# A nanobody against an LpdD-like chaperone-like domain

The target, an LpdD-like chaperone-like domain-containing protein from Eubacteriales: MKNYMIKRQAYGYEIQACITKMPKDIHILLTGGNLPHIGAVSIFEEGREKVFVQLPEHKDGVVSQRWAKELSKLLNRQVTVNCGIHYDDLTKDQIEELVKLTEEMLKEAIKILQ

The starting nanobody, or binder: EVQLVESGGGLVQAGGSLRLSCAASGFTVSDYNMYWYRQAPGKEREWVAAITEDGNTFYADSVKGRFTISRDNSKNTVYLQMNSLKPEDTAVYYCNVDILTGGYGFEDYWGQGTQVTVSS

A model of the two together, with the target as the first chain:
């Protein structure tokens, strides 16, 4: 079992991915912002959704689904992603930039987990 | 508009080879991970191969050593070279991509597929 950490800075706060690689699974805790709070959980295997839960008024599912889907396709493992990135008072454009930042982090995760 | 068009399927004897093509339009193939799937009659669609935007390749265990995914960025096309074909490789083969559209949403795109039939 191996652990990895990916960190970025955005809008005054840290975003991090805590990654645990197991023989048949990968677990990822994605957190960030000024008041991190888990808003979504995704479990994918071979690009297929097994579980998706998103709490009311949360959009963390965009990120949790994307990461779980892509990693489960590439790494031939069941992938579980918990996502809790929370920022007060971001504009829509800033939220889009955060999603792009998580895409950069995903590319790094793919390289690390190969 | 995003489109994926598969071609190159056909009837081939066991032990033979085929090369499938997936011509893409509406996006650049090197910007995304690209996938091949297949679906045999009465079965669920299954993952076969992937190529990442950086060019790394991945394969299902059932096809490792026999199939090769590649791409030609100048033609915006992804290929699946299938060697040492077996009757169990008989399926419709699909090209797939998951693309960022409109703000921060992701959309799954599939081609219409190309039939591969491997006779014993």
């Amino acid at each position: 079992m191996k652990n990895y950490m990916i960190k970025r800075q955005a809008y005054g706060y840290e975003i991090q991915a805590c990654i645990t690689k197991m023989p048949k699974d990968i677990h990822i805790l994605l957190t960030g912002g000024n008041l991190p709070h888990i808003g979504a959980v995704s479990i994918f295997e071979e690009g297929r959704e097994k579980v998706f839960v998103q709490l009311p008024e949360h959009k963390d599912g965009v990120v949790s689904q994307r990461w779980a889907k892509e990693l489960s396709k590439l790494l031939n493992r069941q992938v579980t992603v918990n996502c809790g990135i929370h920022y007060d008072d971001l504009t829509k454009d800033q939220i889009e930039e955060l999603v792009k930042l998580t895409e950069e982090m995903l590319k790094e995760a793919i390289k690390i987990l190969q | 508009e995003v489109q994926l068009v598969e071609s190159g399927g056909g009837l081939v004897q066991a032990g033979g080879s085929l090369r499938l093509s997936c011509a893409a339009s509406g996006f650049t193939v090197s910007d995304y991970n690209m996938y091949w799937y297949r679906q045999a009659p009465g079965k669920e669609r299954e993952w076969v191969a992937a190529i990442t935007e950086d060019g790394n390749t991945f394969y299902a265990d059932s096809v490792k050593g026999r199939f090769t995914i590649s791409r030609d960025n100048s033609k915006n096309t992804v290929y699946l070279q299938m060697n040492s074909l077996k009757p169990e490789d008989t399926a419709v083969y699909y090209c797939n991509v998951d693309i960022l559209t409109g703000g921060y949403g992701f959309e799954d795109y599939w081609g219409q597929g190309t039939q591969v039939t491997v006779s014993s």

The target's site is mostly helical. One stretch presents charged R66, K69, E70 and K73 beside hydrophobic L74, and another runs from E96 through K107 and K111 toward Q114. Numbering is sequential along each chain, with no antibody scheme. All structures and binding effects here are computed, not measured, and may be mistaken.

Each candidate edits the template, the best binder so far, and is compared with it.

## CDR3 and the helical face

What happens with N to K at position 96 and F to R at position 106, both in CDR3? The calculation disfavors the candidate, and no reliable pose emerges. The template's N96 hydrogen-bonds to target K73, and its F106 rests against target R66 and E103. Positive charges near K73 and R66 may be repelled.

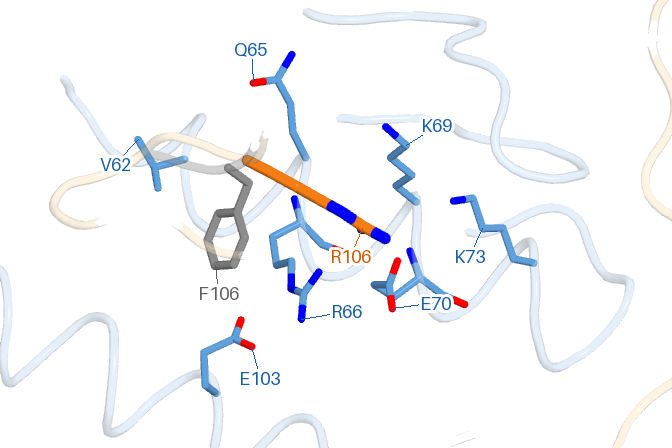
F to R at position 106 near target R66 and E103, overlaid on the template's pose, with the old side chain gray, the new one orange and target residues blue. The close-ups each come from a single predicted structure, whose polar contacts are dashed; the discussion ignores those that don't recur across predictions.

What about I to V at position 99, T to V at 101, G to T at 105 and E to P at 107? By the model, binding is less likely, and the placement is uncertain. None of these CDR3 residues has a lasting target contact in the template, so contacts offer no explanation. The loop's shape may be disturbed.

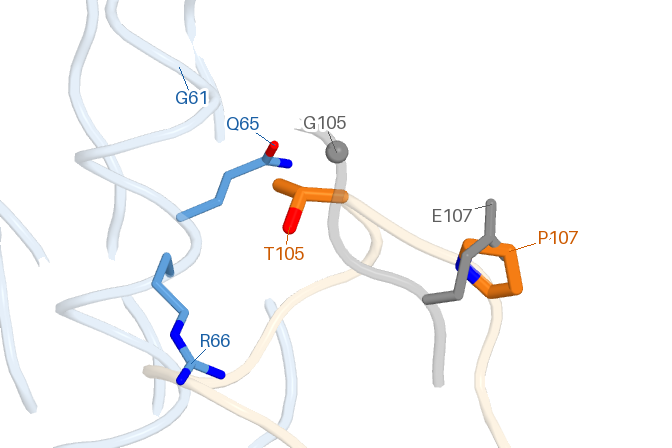
G to T at position 105 and E to P at 107, overlaid on the template's pose near target Q65 and R66.

## Around the target's L74 and K69

How does the binder fare with Y to S at position 35, T to D at 52, F to L at 58 and D to E at 108? A weaker binder is expected, with no dependable pose. In the template, Y35 in CDR1 and T52 and F58 in CDR2 surround target L74, while D108 in CDR3 pairs with target K69. Smaller or charged side chains could cover the leucine poorly.

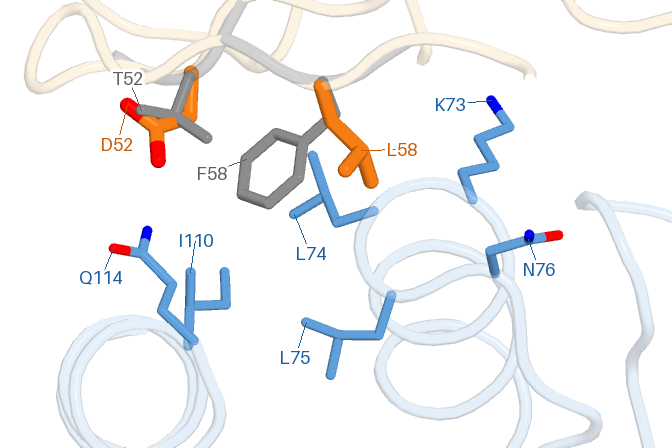
F to L at position 58 and T to D at 52, overlaid on the template's pose near target L74 and Q114.

And T to N at position 52 alone? The calculation disfavors it and settles on no clear pose. Threonine leans on target L74, and asparagine lacks its methyl group, which may matter in these surroundings.

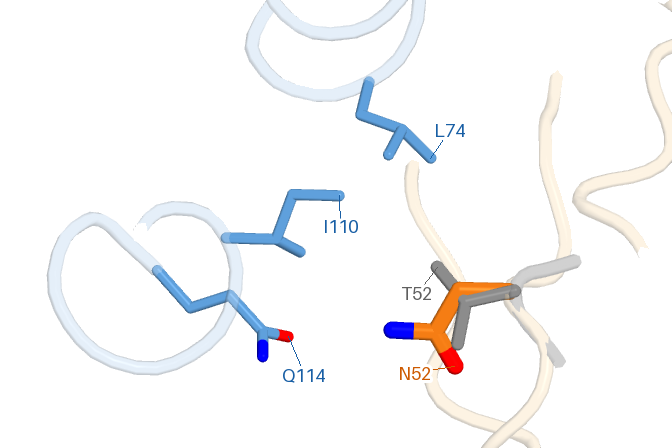
T to N at position 52, beside target L74, I110 and Q114.

What follows from D to W at position 54, F to M at 58, D to A at 98 and Y to L at 104? The candidate is less likely to bind, by the model, and its position is unresolved. The template's D54 only grazes target K111, but D98 forms salt bridges with target R66 and K69, and F58 and Y104 supply aromatic packing. Losing these could be costly, though no single edit can be blamed.

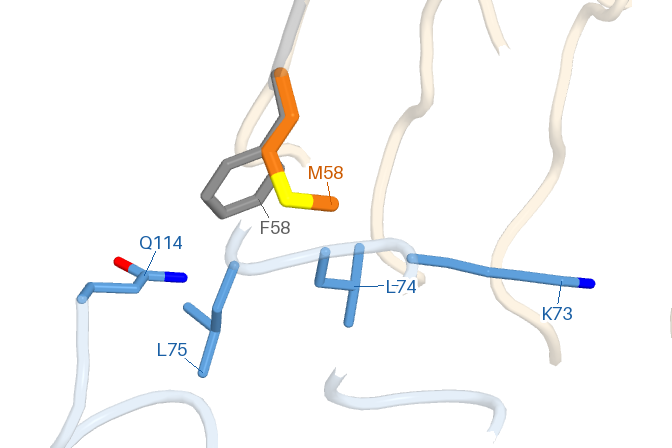
F to M at position 58, overlaid on the template's pose near target L74 and Q114.

What does D to E at position 108 do by itself? It is expected to give a stronger binder and enters the template. Both acids form a salt bridge with target K69, and the longer glutamate may reach it more comfortably. The earlier setback that included this edit probably came from its companions.

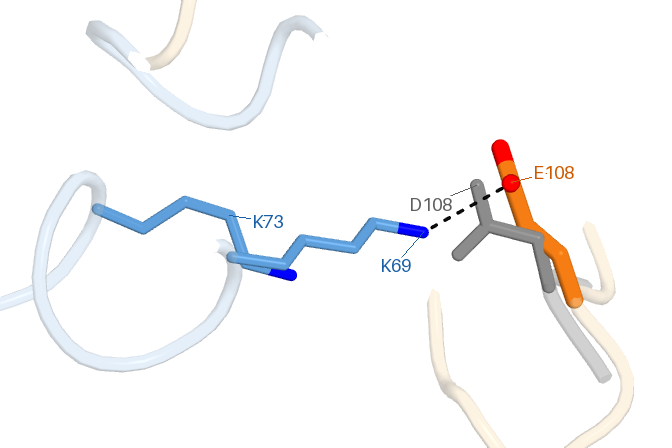
D to E at position 108, with target K69 and K73.

## CDR2 and the target's C-terminal end

How do T to N at position 52 and D to E at 54 work together? The calculation strongly disfavors the pair and yields no trustworthy pose. Threonine's contact with target L74 is given up, and a longer acid near target K111 apparently does not compensate.

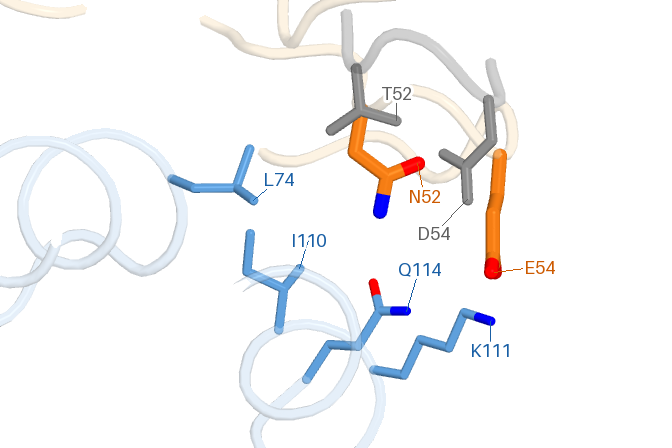
T to N at position 52 and D to E at 54, with target L74, K111 and Q114.

What if T to N at position 52 and D to E at 54 come with F to K at 58 and I to V at 99? By the model, this candidate is far more likely to bind, and all four edits join the template. Binder N52 hydrogen-bonds to target Q114, and E54 lies against target K111 in a salt bridge. Position 58 shifts from target L74 and Q114 to L75 and N76, while binder A50 now meets L74.

Only the edits at 58 and 99 separate this candidate from the previous one. Binder V99 makes no persistent contact, so K58 may be what lets CDR2 settle differently, but neither edit is tested alone.

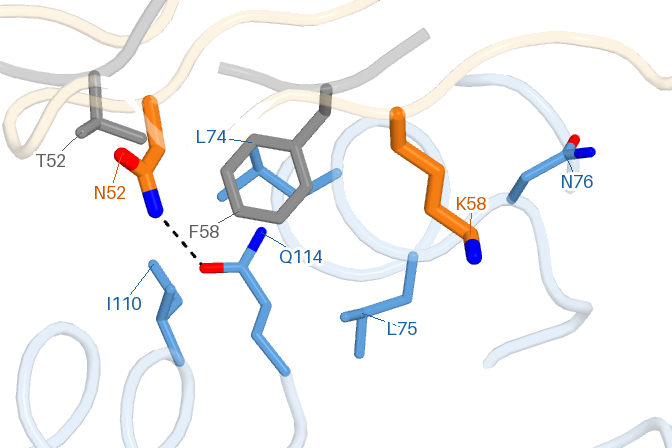
F to K at position 58 and T to N at 52, with target L74, L75, N76 and Q114.

What comes of reverting N to T at position 52? A weaker binder is expected. Threonine loses the hydrogen bond to target Q114 and only brushes it and L74. Binder A50 and E54 also lose their packing on the target. The preferred residue at 52 seems to depend on its neighbors.

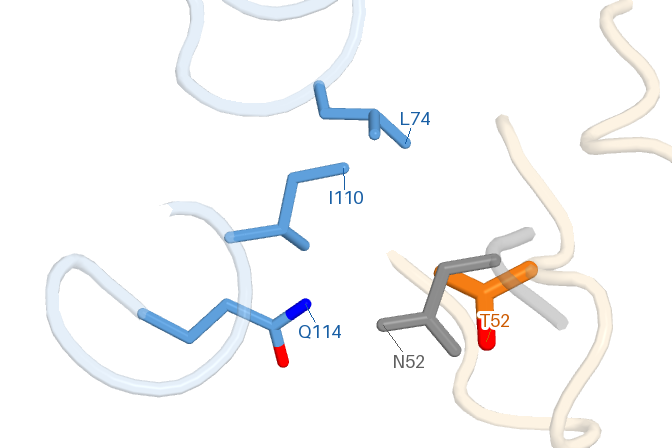
N to T at position 52, near target L74 and Q114.

## The middle of the site and its flanks

What is the effect of A to Q at position 50 with N to G at 96? The calculation heavily disfavors it, leaving the pose undetermined. Glutamine may be too large where alanine meets target L74, and glycine cannot make asparagine's side-chain hydrogen bond to target K73.

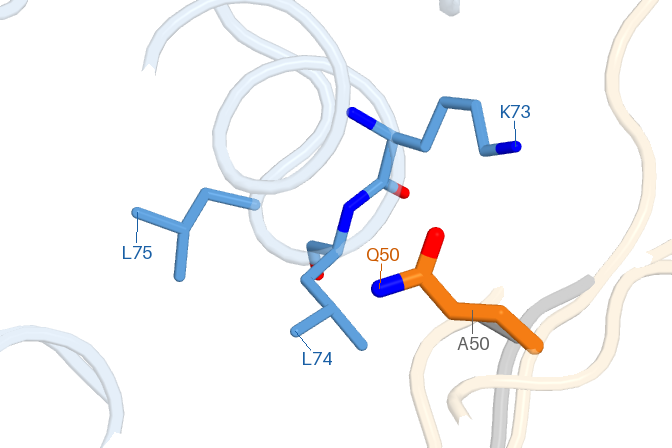
A to Q at position 50, overlaid on the template's pose near target K73 and L74.

How about F to V at position 106? Binding is much less likely, by the model, and no convincing pose appears. Phenylalanine spans target R66 and E103, a gap that valine is probably too short to fill.

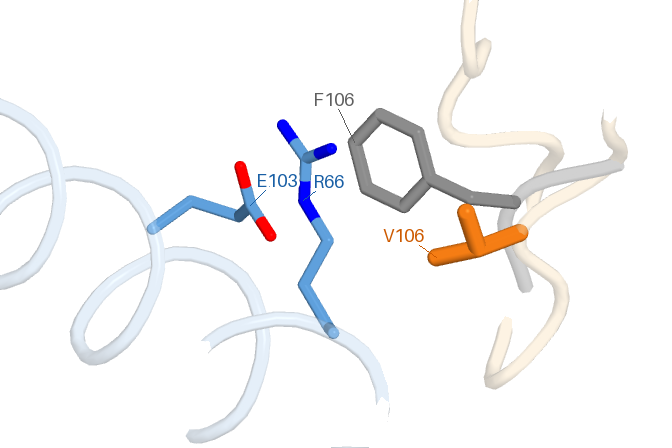
F to V at position 106, with target R66 and E103.

And F to V at position 106 together with E to D at 108? This is expected to be a much weaker binder. Binder D108 keeps the salt bridge to target K69, but V106 reaches R66 without E103. Binder L100 picks up that contact, while Y104 loses target E96. The result again suggests that the ring at 106 matters.

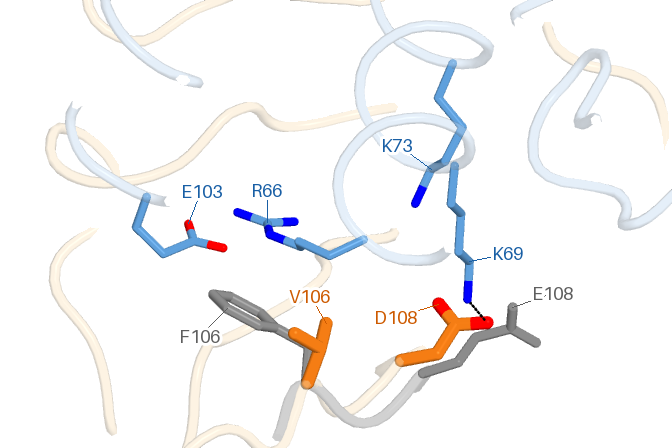
F to V at position 106 and E to D at 108, with target R66, K69 and E103.

What happens with Y to F at position 35 and E to W at 54? The calculation favors the candidate, which becomes the template. F35 gives up tyrosine's hydrogen bond to target E70 but still lies against E70, K73 and L74. W54 trades a salt bridge for broad contact with target K107, I110 and K111. Lysine's hydrocarbon stem suits an aromatic ring, which may explain the gain, although the edits are not separated.

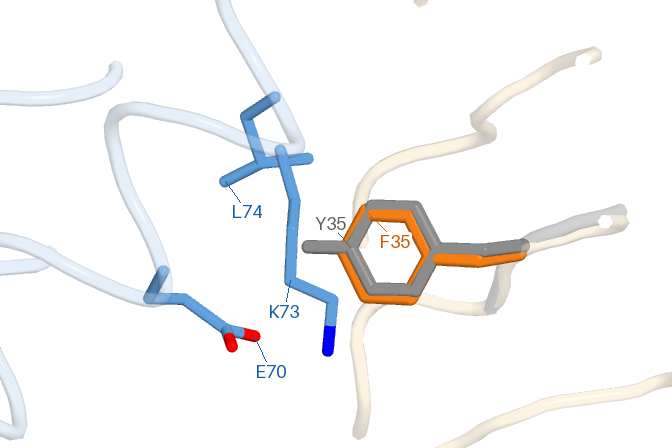
Y to F at position 35, against target E70, K73 and L74.

What about F to W at position 35, W to D at 54, G to H at 103 and F to W at 106? By the model, binding is far less likely, with no well-defined pose. Larger rings may crowd the places where the binder's phenylalanines fit, and aspartate gives up tryptophan's broad surface. Binder G103 has only a glancing contact with target E96, so histidine's role is unclear.

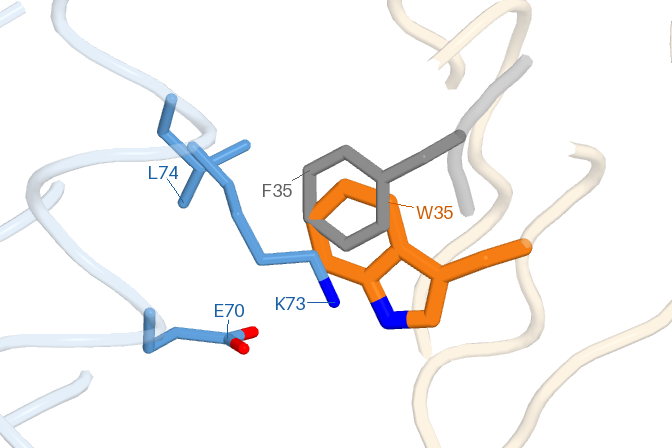
F to W at position 35, near target E70, K73 and L74.

What does E to A at position 53 do in CDR2? A weaker binder is expected. Glutamate lies along target K107 and pairs with its charge, whereas alanine holds no lasting contact. Binder N52 gains packing against target Q114, apparently too little to compensate.

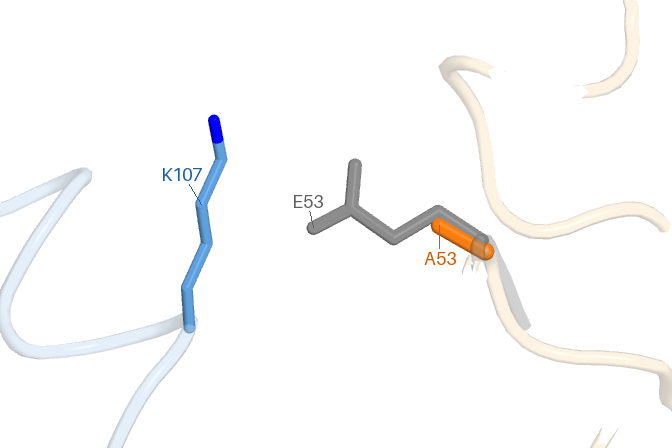
E to A at position 53, with target K107.

How does the binder respond to F to Y at position 35 and N to T at 52? The calculation strongly disfavors the combination. Y35 regains its hydrogen bond to target E70, but T52 loses the one to Q114, which binder N56 takes up. Framework W47 loses its packing on target E46 and N76, and binder K58 leaves target L75. Recovering a hydrogen bond need not make up for looser packing.

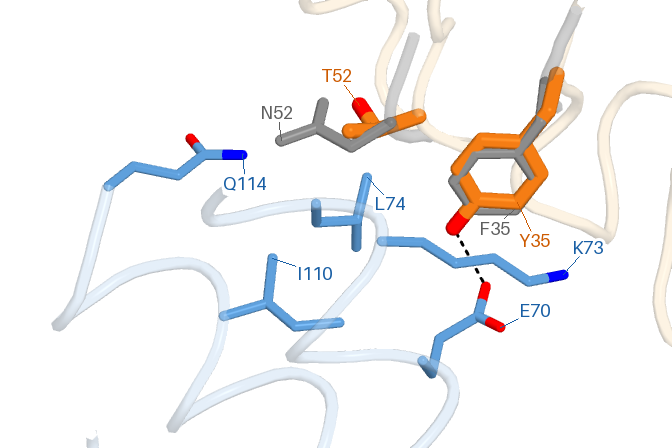
F to Y at position 35 and N to T at 52, with target E70, L74 and Q114.

What comes of Y to R at position 104 in CDR3? The candidate is about as likely to bind, by the model, and the template stays. Tyrosine rests on target V62, E96 and V99, while arginine keeps no stable contact. The contacts do not explain the tie, though this patch may contribute little.

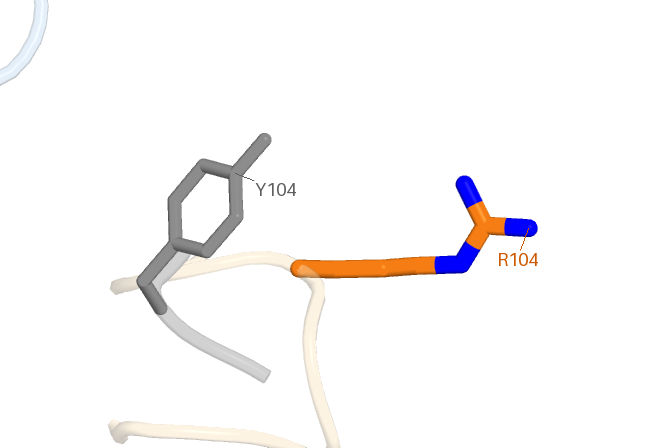
Y to R at position 104, with the template overlaid on the new pose and no target residue near enough to draw.

## What the target wants

The best design overall: EVQLVESGGGLVQAGGSLRLSCAASGFTVSDYNMFWYRQAPGKEREWVAAINEWGNTKYADSVKGRFTISRDNSKNTVYLQMNSLKPEDTAVYYCNVDVLTGGYGFEEYWGQGTQVTVSS

It carries F35, N52, W54, K58, V99 and E108. The calculation favors it far above the start and is confident in its interface.

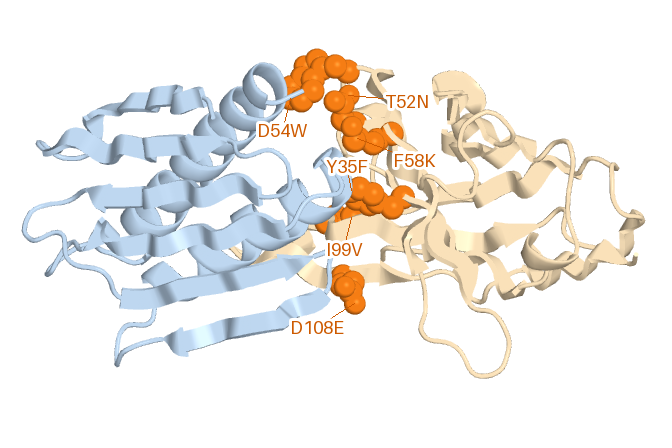
The final complex, with the target pale blue, the binder pale orange and side chains that differ from the start as orange spheres.

The predictions favor covering target L74 with an aromatic ring at binder position 35 and a small side chain at 50. In CDR2, they favor N52 reaching target Q114, provided K58 and its companion edits are present. They also favor an acid at 53 for target K107, and a broad ring at 54 across K107, I110 and K111.

In CDR3, the best-supported choices are F106 across target R66 and E103, and glutamate at 108 for target K69. Binder N96 and D98 meet target K73 and K69, but are only ever changed alongside other positions. Position 104 tolerates arginine.

The predictions argue against shrinking 106 or removing the acid at 53 and, less conclusively, against bulk at 50 or positive charge at 96 and 106. They also suggest judging CDR2 edits in combination, since the same edit can be disfavored in one setting and favored in another.